Fitting a minibinder to a response regulator receiver domain

The target was a response regulator receiver domain-containing protein from Rhodanobacteraceae, and its site posed a problem of mixed chemistry. A greasy helical face lay between a cluster of acidic side chains and a spot where an aspartate neighboured an arginine. Covering such a surface means excluding water from the hydrocarbon while leaving the charges either solvated or paired.

Target sequence: MAKDNLVLLVEDDADTREVMALLLDAAGYQVLSARDAKAGIRLMDEQPEIDVIVTDVNIGGGQDGISMAEELRRRGSNAAVVVISGDPEASSDRLGPTATFLPKPYDRKALLAAIADARARNARACTVADEGKPPYSGLSH

Starting minibinder, 86 residues: SEIESEAKRLREVASKMKPSQGVEYLADEFEKKFKKYASEKGGLSEKTLAKLRKEAKVDLADYILSGADLEKLKEILEKYRAILSQ

Predicted starting complex, target first:
Amino acid sequence: MAKDNLVLLVEDDADTREVMALLLDAAGYQVLSARDAKAGIRLMDEQPEIDVIVTDVNIGGGQDGISMAEELRRRGSNAAVVVISGDPEASSDRLGPTATFLPKPYDRKALLAAIADARARNARACTVADEGKPPYSGLSH
Amino acid sequence: SEIESEAKRLREVASKMKPSQGVEYLADEFEKKFKKYASEKGGLSEKTLAKLRKEAKVDLADYILSGADLEKLKEILEKYRAILSQ
Repeated sequence: MAKDNLVLLVEDDADTREVMALLLDAAGYQVLSARDAKAGIRLMDEQPEIDVIVTDVNIGGGQDGISMAEELRRRGSNAAVVVISGDPEASSDRLGPTATFLPKPYDRKALLAAIADARARNARACTVADEGKPPYSGLSH
Repeated sequence: SEIESEAKRLREVASKMKPSQGVEYLADEFEKKFKKYASEKGGLSEKTLAKLRKEAKVDLADYILSGADLEKLKEILEKYRAILSQ
């Protein structure tokens, strides 16, 4: 259970990333941190057992957190997704039904609840066959 | 109140820092309070002091991340005063 609690945290602000990682670690999660979508995708490639992605929408670089999560799903990831946004109304249409949206500002309780909700939704959805492709051929047709 | 005055002081100082620096500053301030109280009450072991600092740091990180609400900082101060006042 605790060993299977791997979380990918994607946040471009180093100070916020450190604080969030501290809170998640204290709750018993093992946290792998990335500053942008490229690093997040690389970590998912290296650690396919990551089952939760927590990402801000705005993570710098050329690809935002929602686009990153969509690409990871196309590559075959079944990880639950939590998306953090300061403008929740602008982003909600892009997420699809299995992602959980966490508006800013949020506290520890809200963060942990969003992760739990995303994992629960994902667990129920994973009883249905996914059209995802083999691991890390990465391309959808 | 004494708790409110201290909370306002700590919040003012921490508000001028980046989030991770503010968390560390506040954790250090709470550790100073733990050490001062311990010296007046016969001491805390280094293990107990480290545990209290770690727990306070998590509470203070939550305070910072959630928007640095004064009432939340007051609650944290009250929590640790209660723990130390047995």

All structures, and all verdicts on whether binding rose, fell or held steady, were computed rather than measured. Each variant was built on the best design so far, called the template, and its mutations were kept only if it ranked higher.

The first variant was S20P, in the binder's second helix, where Ser20 hydrogen bonded to target Asp15 and rested against Glu18. The mutation made no real difference to predicted binding, so the template stayed. Proline lost the hydrogen bond but touched target Val19 as well as both acids, possibly an even trade.

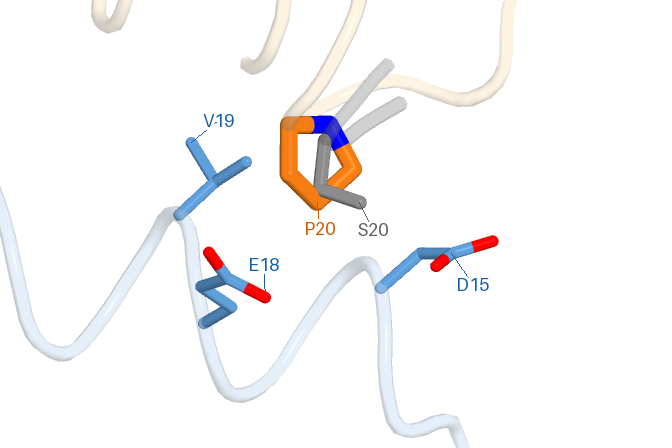
S20P beside target Asp15, Glu18 and Val19, with the old side chain gray, the new one orange and target residues blue. Throughout, dashed lines are the polar contacts of just the one model drawn; some don't hold up in repeat predictions, and the text doesn't count them.

L65P changed a leucine in the binder's third helix that nestled against target Met20, Leu23 and Tyr106. Were it adopted, the target would be expected to be held far more weakly. No reliable bound arrangement emerged. Proline lacks a backbone NH, so it probably disturbed the helix while also removing hydrophobic contact.

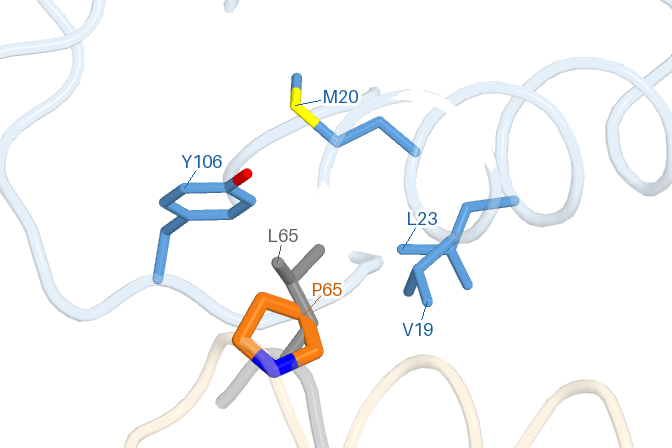
L65P with target Val19, Met20, Leu23 and Tyr106.

S66Y replaced the next binder residue, a serine lying against target Asp107. It was worth a look because it badly impaired modelled binding. The tyrosine reached target Tyr106 as well as Asp107, but a large ring may have crowded this edge or screened the aspartate from water.

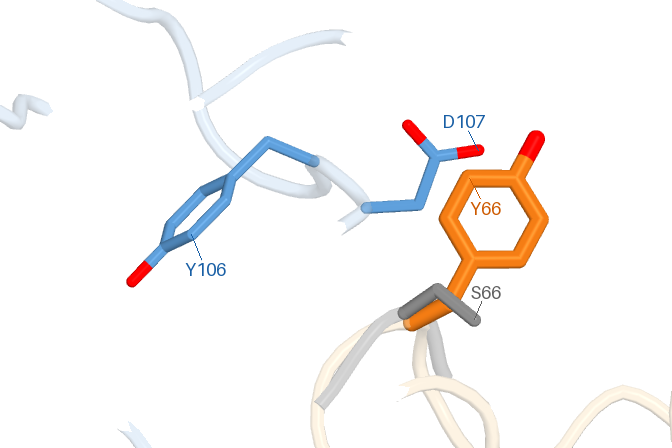
S66Y with target Tyr106 and Asp107.

A61M+L65Q altered binder Ala61, which sat on target Leu23, along with Leu65 on the same greasy patch. The upshot was much worse predicted binding, with no dependable placement on the target. Either extra bulk at 61 or a polar amide at 65 could have been responsible.

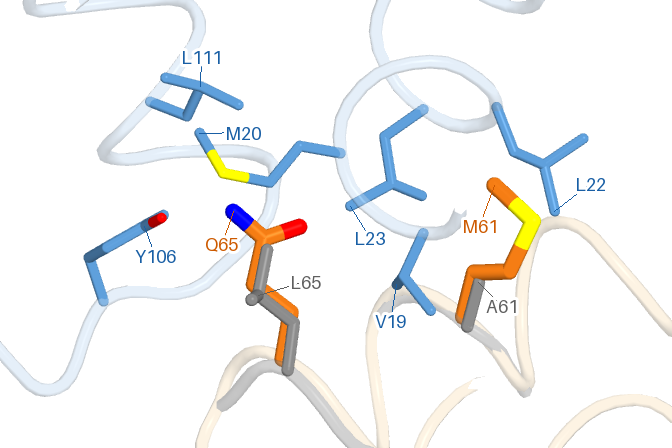
A61M+L65Q laid onto the template's pose, with target Val19, Met20, Leu22, Leu23, Tyr106 and Leu111.

D62A+L65D exchanged that leucine for an acid and removed binder Asp62, which had a salt bridge to target Arg108 and a hydrogen bond to its backbone. The computed consequence was severely weakened binding. The complex was too uncertain to read, but burying a charge and deleting a polar anchor were both plausible costs.

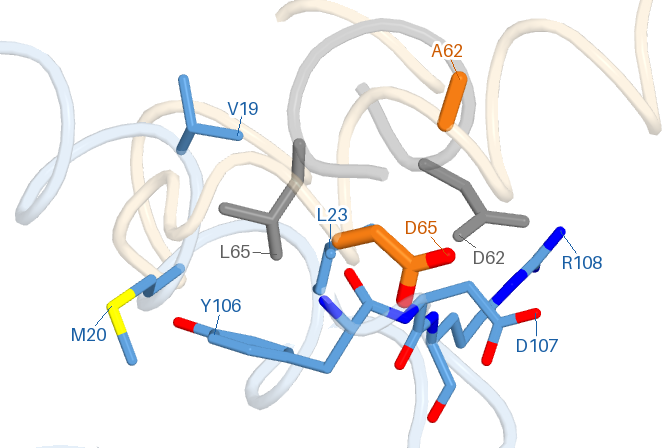
D62A+L65D laid onto the template's pose, with target Val19, Met20, Leu23, Tyr106, Asp107 and Arg108.

P19W+S66F put aromatic rings at binder Pro19, which touched target Asp15, and Ser66, which touched target Asp107. The pair made predicted binding far worse. Trp19 met Asp15 and Thr16, the binder backbone at 19 and 20 hydrogen bonded to Asp15, and Phe66 spread over target Leu23, Tyr106, Asp107 and Arg108. However, binder Lys18 and Ser20 lost their packing against Asp15, and binder Lys72 lost its salt bridge to Asp107. The S66Y result made the ring at 66 a suspect, though neither mutation was tested alone.

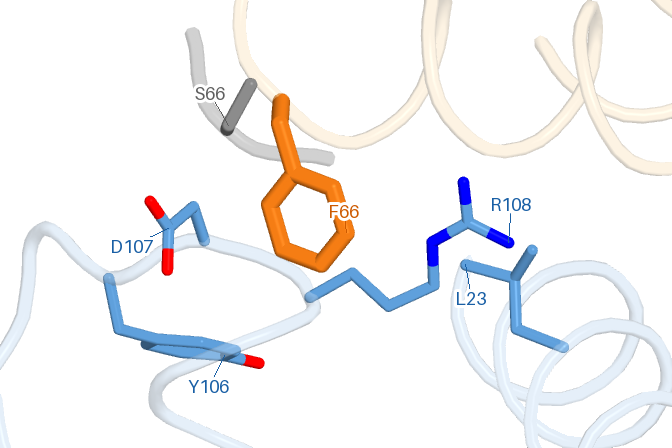
S66F with target Leu23, Tyr106, Asp107 and Arg108.

K36R changed a lysine in the binder's second helix that had no lasting contact with the target. If it were adopted, the predicted grip would be about equally tight. Arginine kept the charge and likewise stayed out of the interface, which probably explained the indifference.

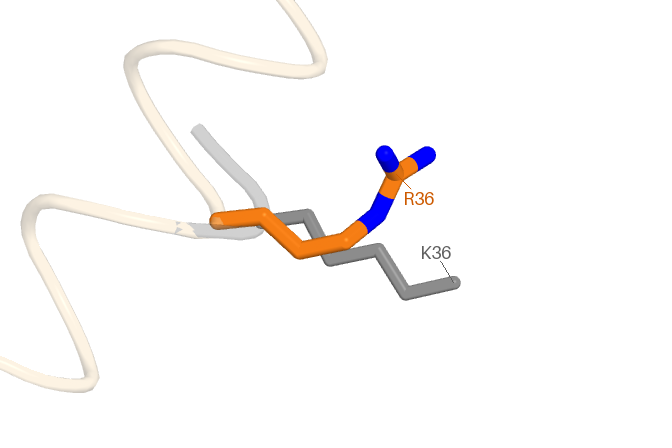
K36R, with no target residue near enough to draw.

A61L enlarged the binder alanine facing target Leu23. This one deserved attention because it sharply reduced computed binding, leaving no convincing docked position. Leucine suits a greasy surface chemically, so the likely trouble was a lack of room between the helices.

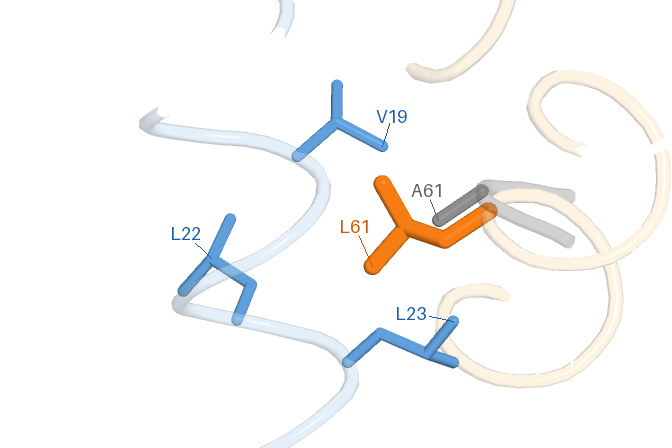
A61L with target Val19, Leu22 and Leu23.

K18R+A61G removed that alanine's methyl group and changed binder Lys18, a loop residue leaning on target Asp15. Here the story was roughly unchanged predicted binding, and neither mutation was kept. Arg18 formed salt bridges with target Asp13 and Asp15, while Gly61 only grazed Val19 and Leu23. Better charge pairing may have offset poorer packing, or both effects may have been small.

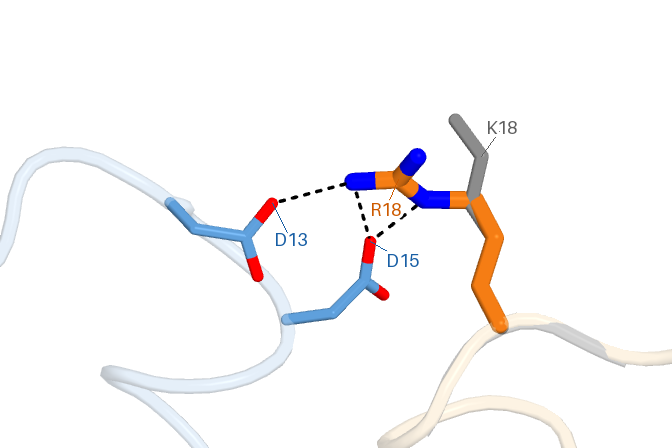
K18R with target Asp13 and Asp15.

V58A+A61M trimmed binder Val58, which rested on target Ala26, and lengthened Ala61 over target Leu23. The result was greatly weakened binding in the model, with no trustworthy complex. Every variant enlarging position 61 had now fared badly, consistent with crowding, although losing the valine could also have mattered.

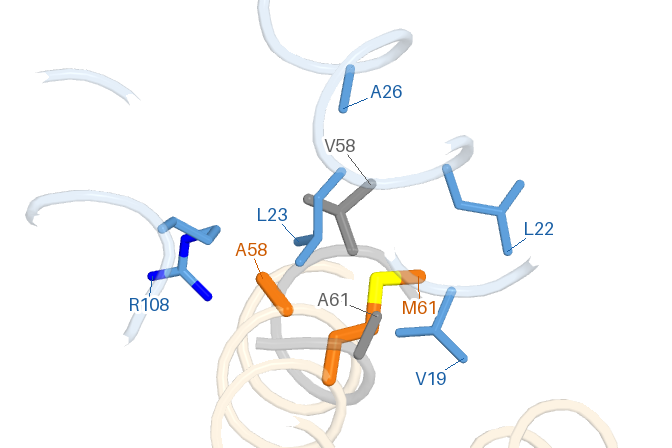
V58A+A61M with target Val19, Leu22, Leu23, Ala26 and Arg108.

D62Q substituted a neutral amide for the binder aspartate that engaged both the side chain and backbone of target Arg108. It made the design a far poorer predicted binder, and its position on the target became uncertain. This single mutation suggested that the aspartate's charge, its shorter reach or both were important.

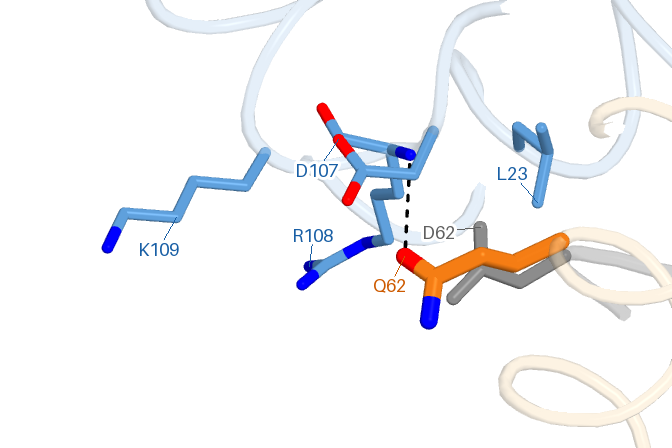
D62Q with target Leu23, Asp107, Arg108 and Lys109.

K18V+K72H replaced binder Lys18, beside target Asp15, and Lys72, which reached from the fourth helix to pair with target Asp107. Adopting them would be expected to loosen the hold on the target. Val18 still touched Asp15, but His72 found no regular partner. Removing positive charge near these acids was a likely cause, though the blame could not be divided.

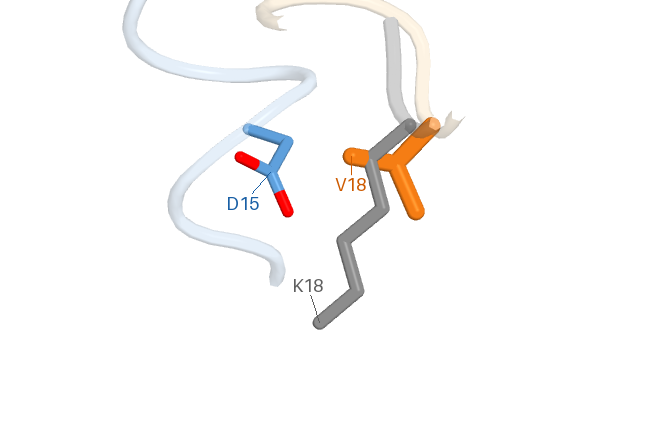
K18V with target Asp15.

R81E reversed the charge of an arginine in the binder's fourth helix that had no persistent target contact. It was instructive because it left predicted binding about where it was. The glutamate made no stable contact either, so charge at this position seemed to matter little.

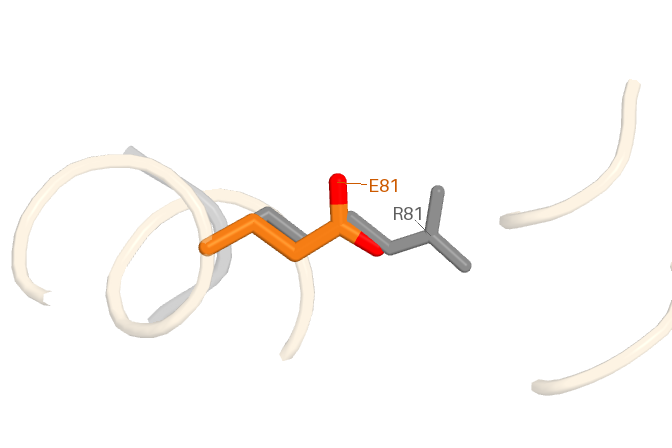
R81E, with no target residue near enough to draw.

L65R+S66R placed arginines where binder Leu65 covered the hydrophobic patch and Ser66 met target Asp107. The verdict was far worse computed binding, without a credible bound geometry. Any attraction to Asp107 was presumably outweighed by forcing long, charged side chains into a close and partly greasy contact.

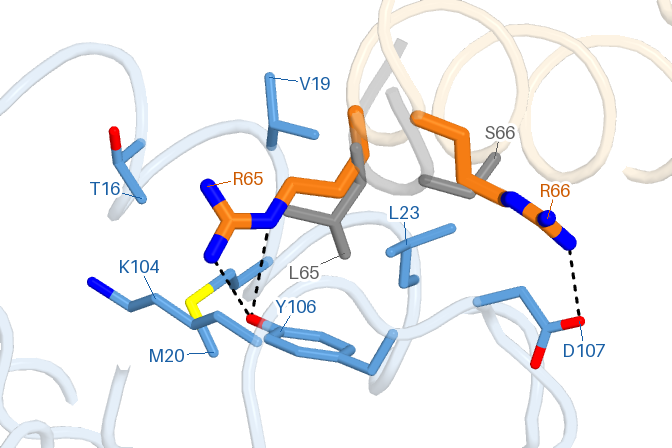
L65R+S66R with target Thr16, Val19, Met20, Leu23, Lys104, Tyr106 and Asp107.

D59E added a methylene to binder Asp59, a third-helix residue that formed a salt bridge with target Arg108. The predicted consequence was weaker binding. Glu59 kept no consistent contact, and binder Asp62 also lost its salt bridge to Arg108. Since the charge was unchanged, the extra length probably upset the geometry around the arginine.

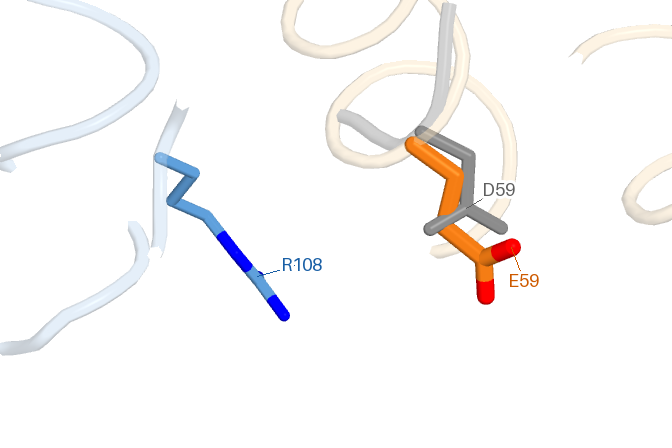
D59E with target Arg108.

L65Y put a phenol ring in place of the binder leucine touching target Met20, Leu23 and Tyr106. It made modelled binding much worse, and no well-defined complex appeared. The ring may have been too large, or its hydroxyl too polar, for that space. The starting design was still the template.

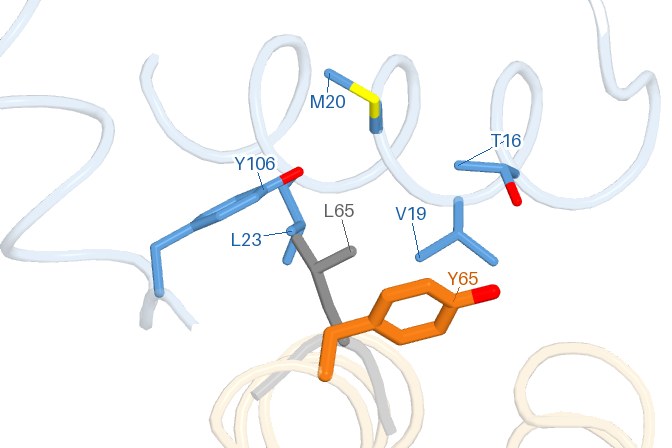
L65Y with target Thr16, Val19, Met20, Leu23 and Tyr106.

P19K replaced the proline at the start of the binder's second helix, which lay against target Asp15. With it adopted, the target was predicted to be held more tightly, and this variant became the template. Lys19 hydrogen bonded to Asp15 through its backbone, using an NH that proline lacks. Binder Val58 also reached target Arg108, while Asp62 came near the like-charged Asp107, but both shifts had accompanied the neutral S20P too. The freed NH and a positive charge near target acids were likelier explanations. Trp19 had made the same bond in a poor variant, where its bulk or S66F may have masked any benefit.

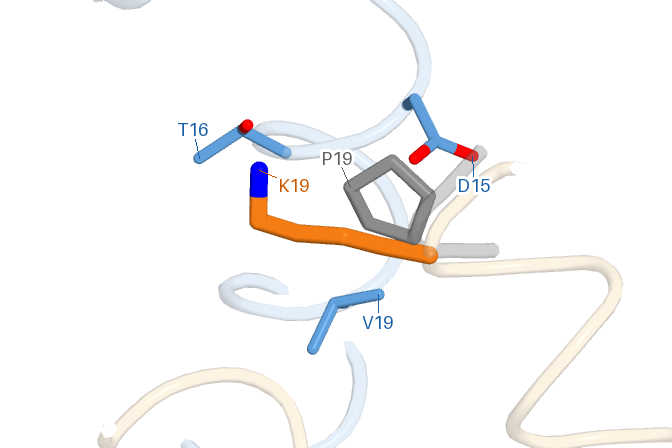
P19K with target Asp15, Thr16 and Val19.

K18Y+S20R was built on the P19K template, where binder Lys18 only brushed target Asp15, and Ser20 touched Glu18 and hydrogen bonded to Asp15 through both backbone and hydroxyl. It merited a look because it impaired predicted binding, so it was dropped. Tyr18 hardly met Asp15. Arg20 kept the backbone bond and gained a salt bridge to Glu18, and binder Lys19 gained a hydrogen bond to target Thr16. Those gains apparently did not repay the loss of the serine hydroxyl, the charge at 18 or both.

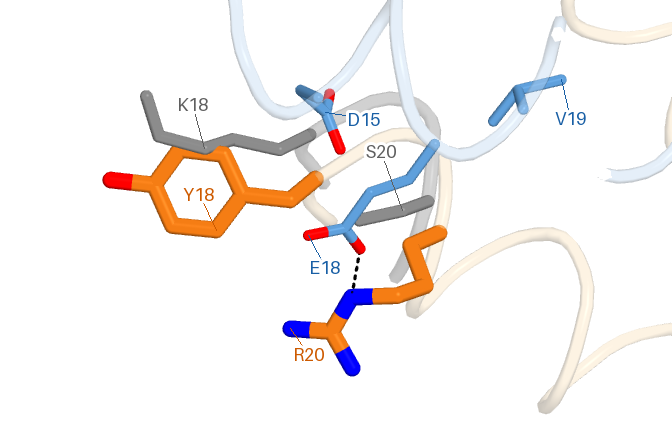
K18Y+S20R with target Asp15, Glu18 and Val19.

Y37H+L65I changed binder Tyr37, a second-helix residue without sustained target contact, and Leu65, still on target Met20, Leu23 and Tyr106. The upshot was better predicted binding, and both mutations were carried forward. Ile65 kept Leu23 and Tyr106 but exchanged Met20 for Val19, His37 stayed off the interface, and binder Lys72 lost its salt bridge to Asp107. Isoleucine has leucine's size and greasiness with different branching, so it may have fitted the patch better, but no variant separated it from Y37H.

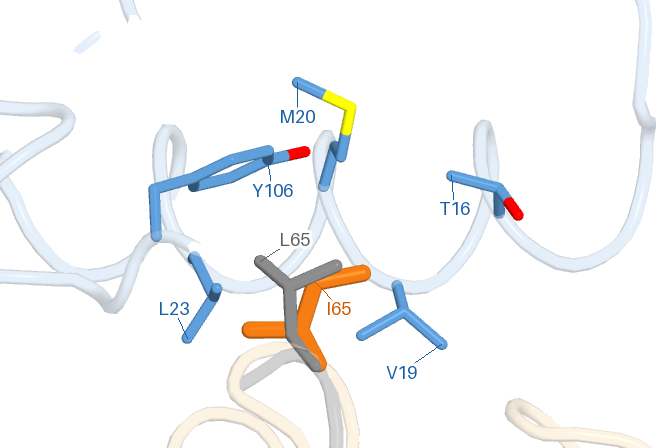
L65I with target Thr16, Val19, Met20, Leu23 and Tyr106.

The best design overall was therefore P19K+Y37H+L65I. It ranked far above the start in predicted binding, and its interface was modelled with confidence.

Final sequence: SEIESEAKRLREVASKMKKSQGVEYLADEFEKKFKKHASEKGGLSEKTLAKLRKEAKVDLADYIISGADLEKLKEILEKYRAILSQ

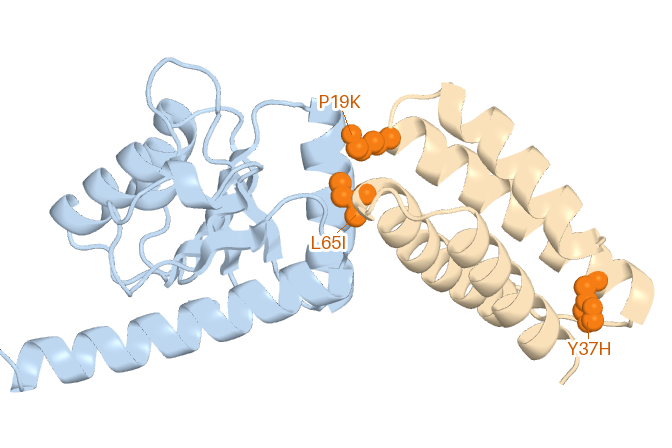
The whole final complex, with the target pale blue, the binder pale orange and the side chains changed by P19K+Y37H+L65I as orange spheres.

For this target, the predictions favored a third helix with a medium-sized aliphatic residue at binder position 65, isoleucine in the best design, against target Val19, Leu23 and Tyr106. They favored small neighbours, with Ala61 over target Leu23 and Ser66 beside Asp107, and an aspartate at 62 to hydrogen bond with the backbone of target Arg108. Binder Lys57 and Val58 extended the contact over target Leu22, Ala26 and Arg108. Aspartate was preferred to glutamate at 59, although its salt bridge was absent from the final interface.

Around target Asp15, the predictions favored a free backbone NH at binder position 19, supplied by lysine, with Ser20 adding hydrogen bonds and probably a basic residue at 18. They argued against proline, polar, charged or aromatic residues at 65, bulk at 61 or 66, and loss of the acid at 62.